Researcher: How can a nanobody grip a surface that mixes aromatic rings and small hydrophobic side chains with exposed backbone and acidic groups? The target is a DUF6916 domain-containing protein from Pseudomonas.

Target sequence: MTIESLLPLVGSCFVSQTSHGSMPLYLYSVEALDRRGLPEHFAAPLSLIFSGSTQQMMSQDNYLLEHAEIGSLKLFLVPVVAPGTAPRDSAHYYQALLS

Starting nanobody: QVQLVESGGGLVQAGGSLRLSCAASGSISSIDSAGWYRQAPGKQRELVATIPPFGITNYADSVKGRFTISRDNAKNTVYLQMNSLKPEDTAVYYCRHYYVDSGTPKAYWGQGTQVTVSS

The predicted pose of the binder on its target:
């Protein structure tokens, strides 16, 4: 997946399946990371940040996500601190890296 | 079933303002993420703004400070206030709603509304 195909999906919903039921996540941002240390022919890794409900916390793990346009996607999600501009305690945030 | 109807498009002079509306009809029981997209002739559809159910709204760099997305959940309606319009803003504007139906993500497009900005 490319940054050009993901940027239009900012704000869209990815549904994670958990042991406590389905959990919606919303794509907050997509950013290409620094290519430092990568061979010239490799694309820069992508950082995806998702927001989720404060009602549940998702631990660091691999999750199967469903999206209306993409279909099924398996992502390794890591809980991260809220972005500096986010309202305090308004959401839990998670990062996935794509290469 | 859900149907999206855009309105508020039209012809306006550069520097002017328009307010787009996107009303959702049908069975929508929850607050979902919504957005506005635009497509100019000969170009690919691009994201303009999104408003999630929680968290921060997002804007394309080209519209920041000029456009404002908002929503009225009681009416299931999303708005795009467009100020300081430029000829480059000329496009068909589409609204999009994301909706979770019993754990299944759904997405709907509107039919589009034309915005034309003359110099």
């Amino acid at each position: 997946m490319t940054i050009e195909s993901l940027l239009p999906l900012v704000g869209s919903c990815f549904v994670s399946q958990t042991s406590h039921g389905s959990m919606p996540l919303y794509l907050y941002s997509v950013e290409a990371l620094d290519r430092r240390g990568l061979p010239e022919h490799f694309a820069a890794p992508l950082s995806l940040i998702f927001s989720g409900s404060t009602q549940q916390m998702m631990s660091q793990d691999n999750y199967l996500l469903e999206h209306a346009e993409i279909g099924s996607l398996k992502l390794f999600l890591v809980p991260v601190v809220a972005p500096g501009t986010a309202p305090r305690d308004s959401a839990h945030y998670y990062q996935a890296l794509l290469s | 079933q859900v149907q999206l109807v855009e309105s508020g498009g039209g012809l306006v002079q550069a520097g002017g303002s328009l307010r787009l509306s996107c009303a959702a009809s049908g069975s929508i029981s929850s607050i979902d993420s919504a957005g506005w997209y635009r497509q100019a002739p000969g170009k690919q559809r691009e994201l303009v703004a999104t408003i999630p159910p929680f968290g921060i709204t997002n804007y394309a760099d080209s519209v920041k400070g000029r456009f404002t997305i908002s929503r009225d959940n009681a009416k299931n309606t999303v708005y795009l206030q467009m100020n300081s319009l430029k000829p480059e803003d000329t496009a068909v504007y589409y609204c999009r709603h994301y909706y979770v139906d019993s754990g299944t993500p759904k997405a709907y497009w509107g039919q589009g509304t034309q915005v034309t900005v003359s110099s």

Modeller: It has to cover the nonpolar patches while giving polar groups partners. All structures and binding outcomes here are computed predictions, not measurements. Numbering is sequential along each chain, not an antibody scheme. The baseline is the best design so far, and each candidate builds on it.

Researcher: Does I56R with R96Y weaken or strengthen the grip?

Modeller: It greatly weakens the predicted grip. In the baseline, CDR2's Ile56 lies against target Tyr28, Ala86 and Pro87, and CDR3's Arg96 forms a salt bridge with target Glu69. The candidate has no reliable pose, though a charge may suit that largely nonpolar patch poorly.

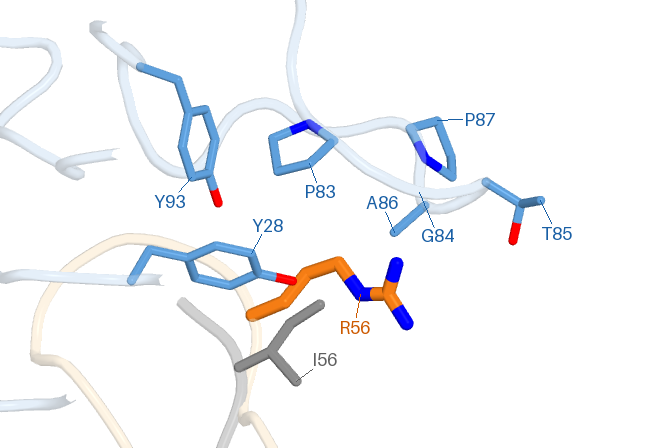
I56R near target Tyr28 and Pro87, with the old side chain gray, the new orange and target residues blue. Throughout, dashed lines are the polar contacts of just the one model drawn; some don't hold up in repeat predictions, and the text doesn't count them.

Researcher: What happens to binding with N58I?

Modeller: It probably stays level in the model, so Asn58 remains. Isoleucine at this CDR2 position keeps the contact with target Val10 and adds Tyr28, without evident benefit.

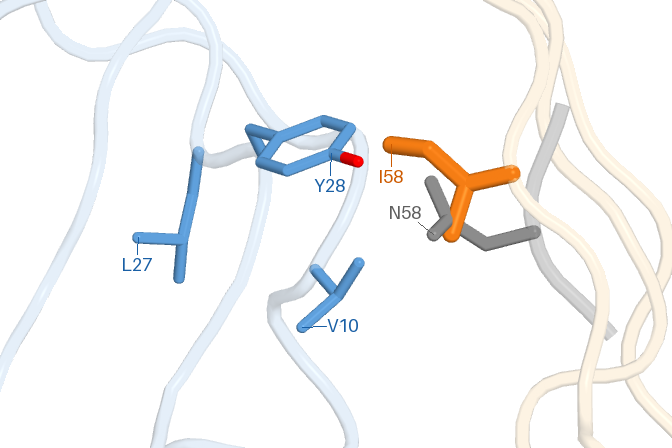
N58I beside target Val10 and Tyr28.

Researcher: S33A with P53N: gain, loss, or wash?

Modeller: A predicted gain, and the new baseline. CDR1's Ala33 gives up serine's hydrogen bond to the target Gly11 backbone, while both mutated residues still touch target Tyr26. The binder backbone gains hydrogen bonds from Asp32 to target Tyr26 and from Phe54 to target Ser51. Removing proline may let CDR2 settle differently, but neither mutation is tested alone.

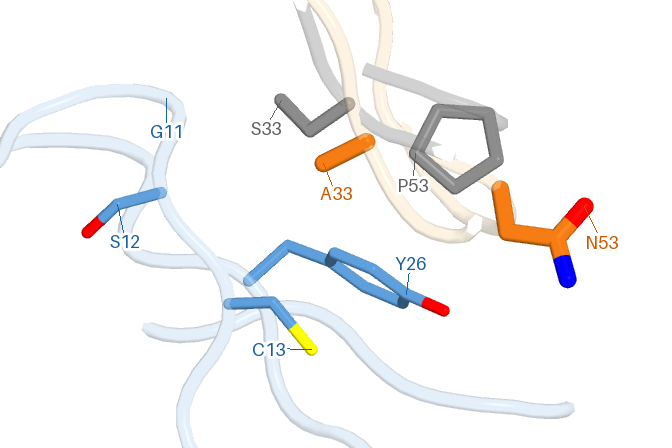
S33A and P53N near target Gly11 and Tyr26.

Researcher: True or false: N53K with P105W makes a weaker binder.

Modeller: True, far weaker as modelled, with no dependable pose. CDR3's Pro105 nestles against target Val15, Glu66, His67 and Ala68, where tryptophan may be too large. Lysine beside target Tyr26 could also contribute.

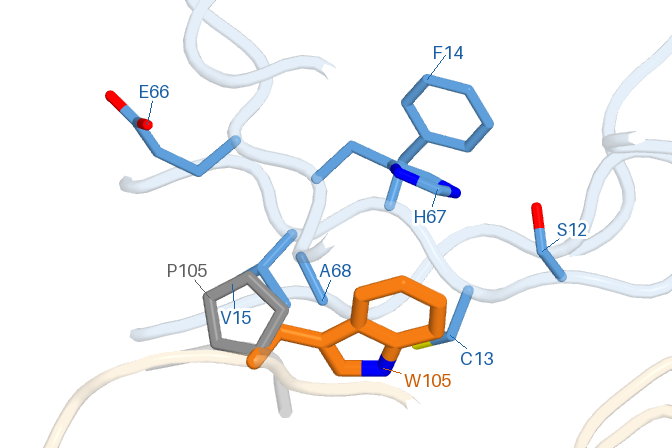
P105W overlaid on the earlier pose, near target Val15 and His67.

Researcher: Does N53D with V100Y hurt or help?

Modeller: It hurts predicted binding. Binder Asp53 still meets target Tyr26. CDR3's Tyr100 keeps valine's contacts with target Val15 and Pro24 and adds a hydrogen bond to the Ser22 backbone. Binder Tyr98 loses target Cys13, but the contacts do not clearly explain the decline.

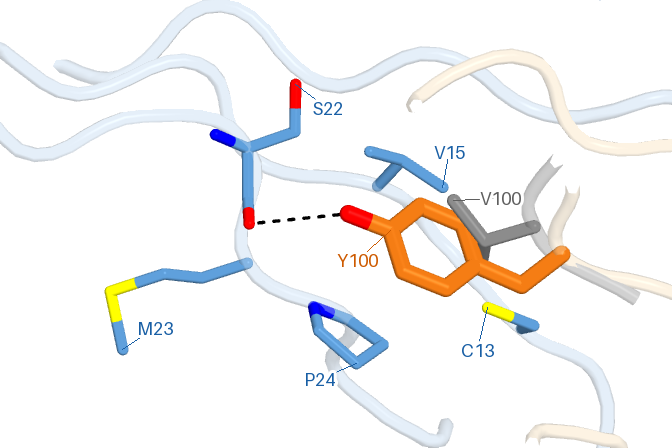
V100Y beside target Val15, Ser22 and Pro24.

Researcher: Does N58D with Y98L bind more poorly than the baseline?

Modeller: Yes, much more poorly by prediction, and its placement is uncertain. Baseline Asn58 hydrogen-bonds to the target Tyr28 backbone. CDR3's Tyr98 rests on target Ser12 and Cys13 and hydrogen-bonds to Glu69, which leucine's side chain cannot do. Either mutation could be responsible.

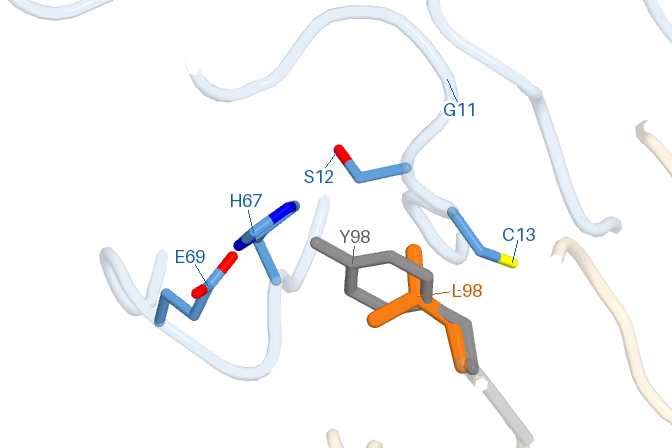
Y98L overlaid on the earlier pose, near target Ser12, Cys13 and Glu69.

Researcher: Does R96Y alone weaken or strengthen the grip?

Modeller: Neither; the computed grip is essentially unchanged, and Arg96 stays. The salt bridge goes, but Tyr96 hydrogen-bonds to the target Gly11 backbone and binder Trp109 to target Glu69, perhaps compensating. This points to I56R in the earlier pair, although that baseline differs.

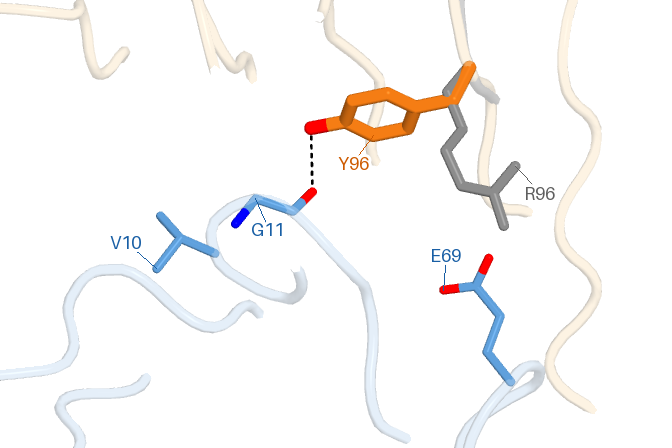
R96Y near target Gly11 and Glu69.

Researcher: What happens when the binder carries Y98R?

Modeller: Binding is expected to deteriorate sharply, and no convincing pose emerges. Arginine might seem a natural partner for target Glu69, but it apparently cannot replace a ring that covers target Ser12 and Cys13 while positioning a hydroxyl.

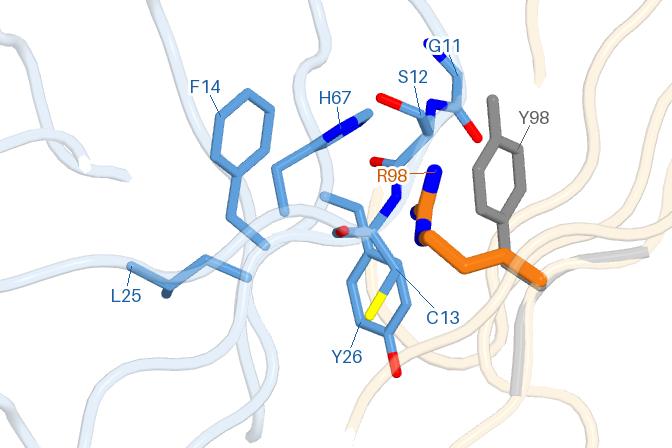
Y98R overlaid on the earlier pose, near target Ser12 and Cys13.

Researcher: G55D with Y98N: gain, loss, or wash?

Modeller: A large predicted loss, without a trustworthy pose. Binder Tyr98 loses its ring, while CDR2's Gly55, which only grazes target Ser51, Ser90, Ala91 and Tyr93, acquires bulk and charge. Both could matter.

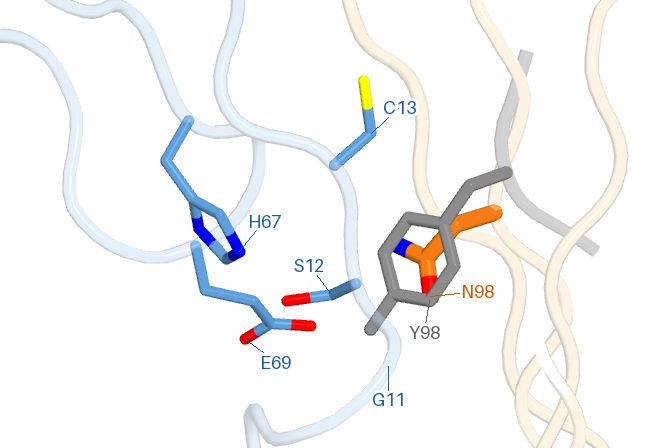
Y98N near target Ser12, Cys13 and Glu69.

Researcher: True or false: N53T weakens binding.

Modeller: True, as modelled. Threonine keeps asparagine's contact with target Tyr26 and even adds a hydrogen bond to it, so the contacts leave this loss unexplained.

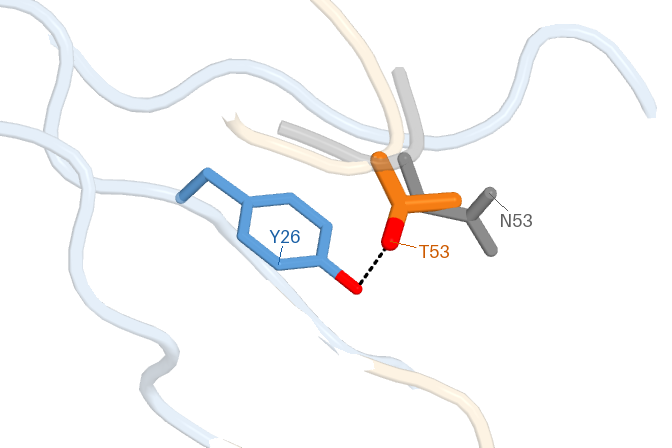
N53T beside target Tyr26.

Researcher: Does N53Y with Y98N hurt or help?

Modeller: It hurts, by prediction. Binder Tyr53 still touches target Tyr26. Binder Asn98 keeps target Ser12 and hydrogen-bonds to the Gly11 backbone, but loses Cys13 and Glu69, plausibly through its shorter reach. Binder Asp32 also loses its backbone bond to target Tyr26.

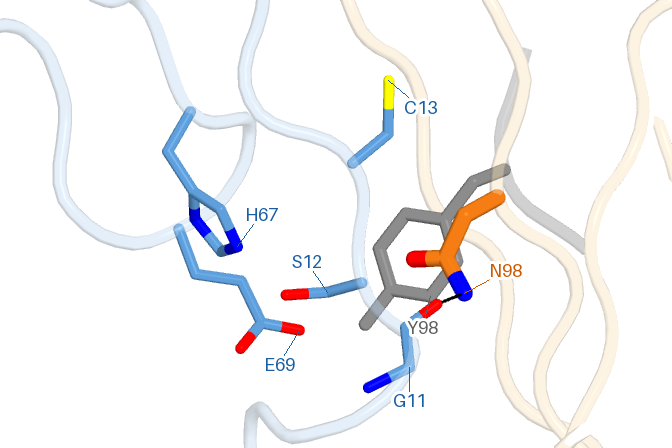
Y98N near target Gly11, Ser12 and Glu69.

Researcher: Does F54I bind more poorly than the baseline?

Modeller: No, it is predicted to bind more strongly and becomes the baseline. CDR2's Ile54 retains phenylalanine's contacts with target Tyr26, Gly52 and Ser53 and its backbone bond to Ser51, and adds Ala91. Framework Leu47 now meets target Pro8. The smaller, branched side chain may simply fit better.

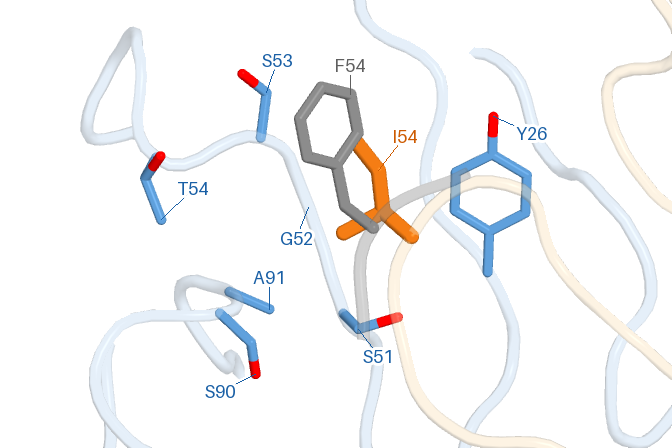
F54I among target Tyr26, Ser51 and Ala91.

Researcher: Does D32H with R96K weaken or strengthen the grip?

Modeller: It strengthens the modelled grip, and both mutations carry forward. CDR1's His32 keeps target Cys13 and trades aspartate's hydrogen bond to Tyr26 for contact with Pro24. Binder Lys96 preserves the salt bridge to target Glu69. A ring may suit the nonpolar patch better than a carboxylate, but the credit cannot be divided.

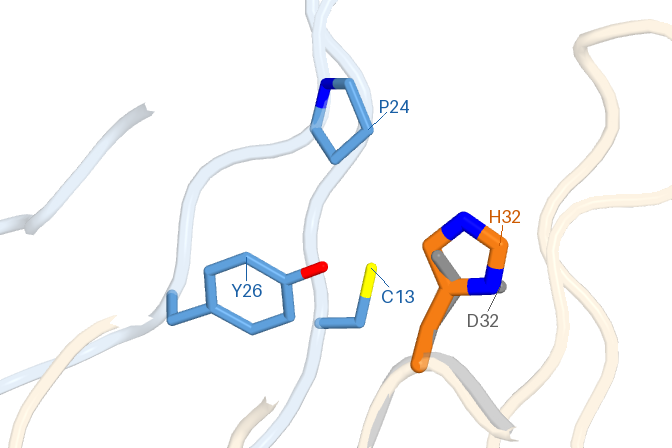
D32H near target Cys13, Pro24 and Tyr26.

Researcher: What happens with K106Q?

Modeller: Predicted binding stays about level, so Lys106 remains. Either side chain at this CDR3 position only brushes target Ala68.

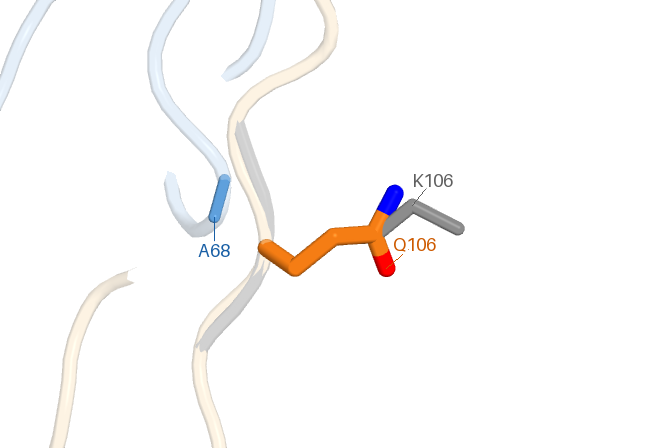
K106Q near target Ala68.

Researcher: H32D with P52A: gain, loss, or wash?

Modeller: A computed loss. Binder Asp32 abandons target Cys13 and Pro24 for a backbone hydrogen bond to Tyr26. CDR2's Ala52 touches that tyrosine as proline does, but binder Thr50 loses its bond to the target Val10 backbone. Lost packing or a looser loop could explain it.

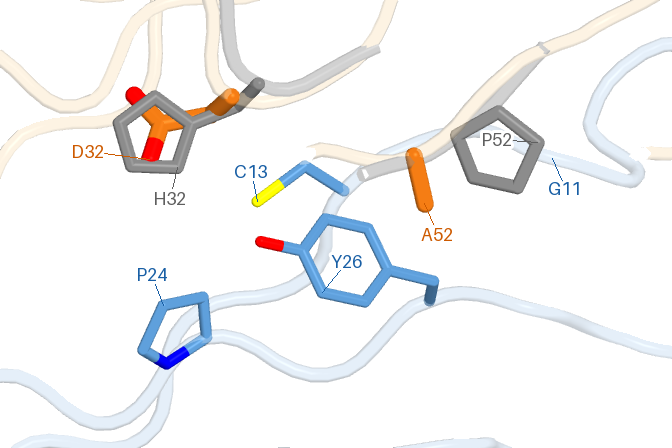
H32D and P52A near target Cys13, Pro24 and Tyr26.

Researcher: True or false: P52L with V100I weakens binding.

Modeller: True, and the predicted drop is large. Binder Leu52 adds target Gly11 to its Tyr26 contact, and binder Ile100 extends from target Val15 to Cys13 and Pro24. Binder His32 loses those same two residues, suggesting that added bulk displaces a useful neighbour.

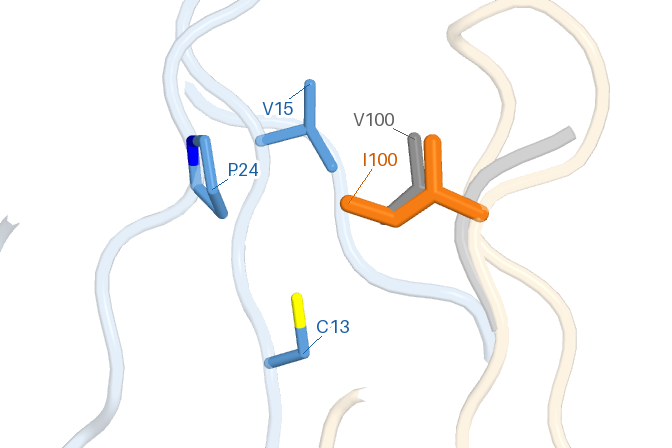
V100I beside target Cys13, Val15 and Pro24.

Researcher: Does Y98L with A107L hurt or help?

Modeller: It hurts predicted binding badly, leaving no credible pose. Baseline Tyr98 spans target Ser12, Cys13, His67 and Glu69, whereas CDR3's Ala107 hardly reaches target Ala68 and Glu69. Losing tyrosine is the likelier cause, though crowding from Leu107 is possible.

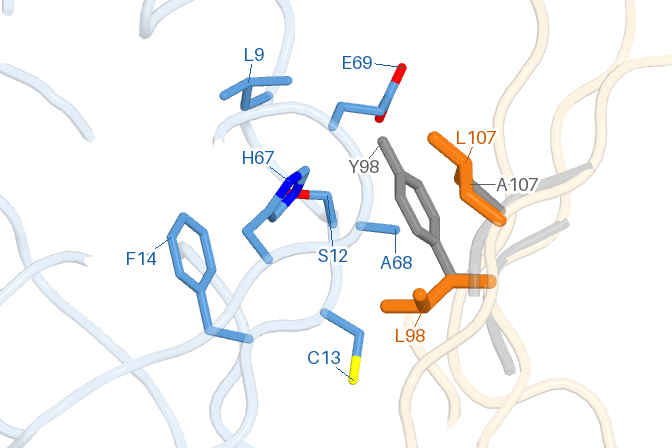
Y98L and A107L overlaid on the earlier pose, near target His67, Ala68 and Glu69.

Researcher: Does H32D with P52I bind more poorly than the baseline?

Modeller: Yes, in the prediction. Binder Asp32 exchanges target Cys13 and Pro24 for Tyr26. Binder Ile52 keeps target Tyr26 and adds Gly11, but the binder's Thr50 hydrogen bond disappears again. The two mutations' effects cannot be separated.

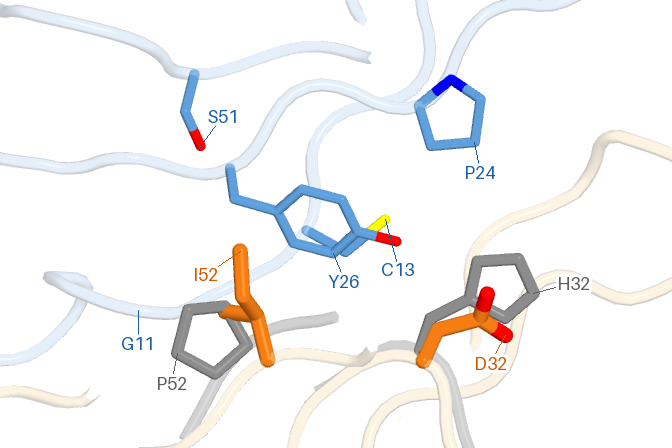
P52I and H32D near target Gly11, Pro24 and Tyr26.

Researcher: Does G103L with P105L weaken or strengthen the grip?

Modeller: It greatly weakens the expected grip, and the pose is unresolved. In the baseline, the Gly103 backbone hydrogen-bonds to target Gln17, and binder Pro105 fits against target Val15 and Glu66 through Ala68. Glycine and proline have unusual backbone preferences, so leucines may reshape CDR3.

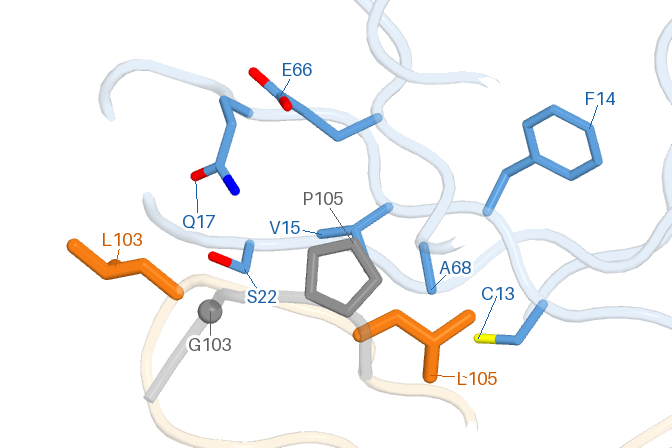
P105L and G103L overlaid on the earlier pose, near target Val15, Gln17 and Glu66.

Researcher: Which design is best overall?

Modeller: The one carrying D32H, S33A, P53N, F54I and R96K, predicted to bind far better than the start.

Its sequence: QVQLVESGGGLVQAGGSLRLSCAASGSISSIHAAGWYRQAPGKQRELVATIPNIGITNYADSVKGRFTISRDNAKNTVYLQMNSLKPEDTAVYYCKHYYVDSGTPKAYWGQGTQVTVSS

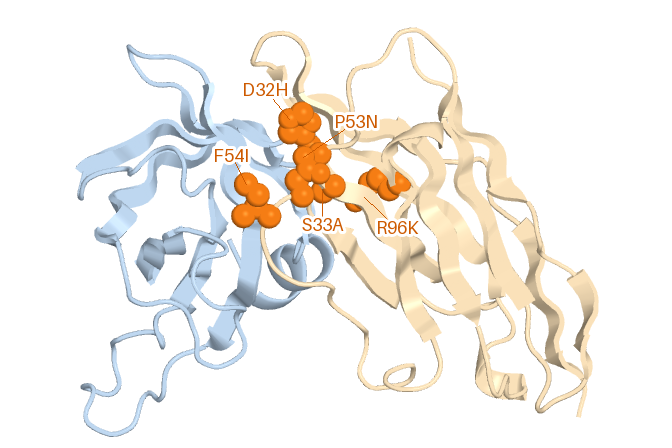
The final complex, with the target pale blue, the binder pale orange and side chains that differ from the start as orange spheres.

Researcher: What does this target want from a binder?

Modeller: The predictions favor compact side chains around target Tyr26: the binder's Ala33, Pro52, Asn53 and branched Ile54. They favor binder His32 over target Cys13 and Pro24, and hydrophobic Ile56 against target Tyr28 and Pro87, though both preferences rest on paired mutations.

In CDR3, the clearest preference is Tyr98, with a ring for packing and a hydroxyl for target Glu69; every candidate replacing it fares worse. Binder Lys96 pairs with that glutamate, although a salt bridge appears replaceable. Small Val100 and the probably loop-shaping Gly103 and Pro105 are best kept.

The predictions discourage bulk at those three binder positions, charge at 56 and replacing Pro52, again on evidence from pairs. Nor do they reward extra contacts for their own sake, especially when a neighbouring residue loses its own.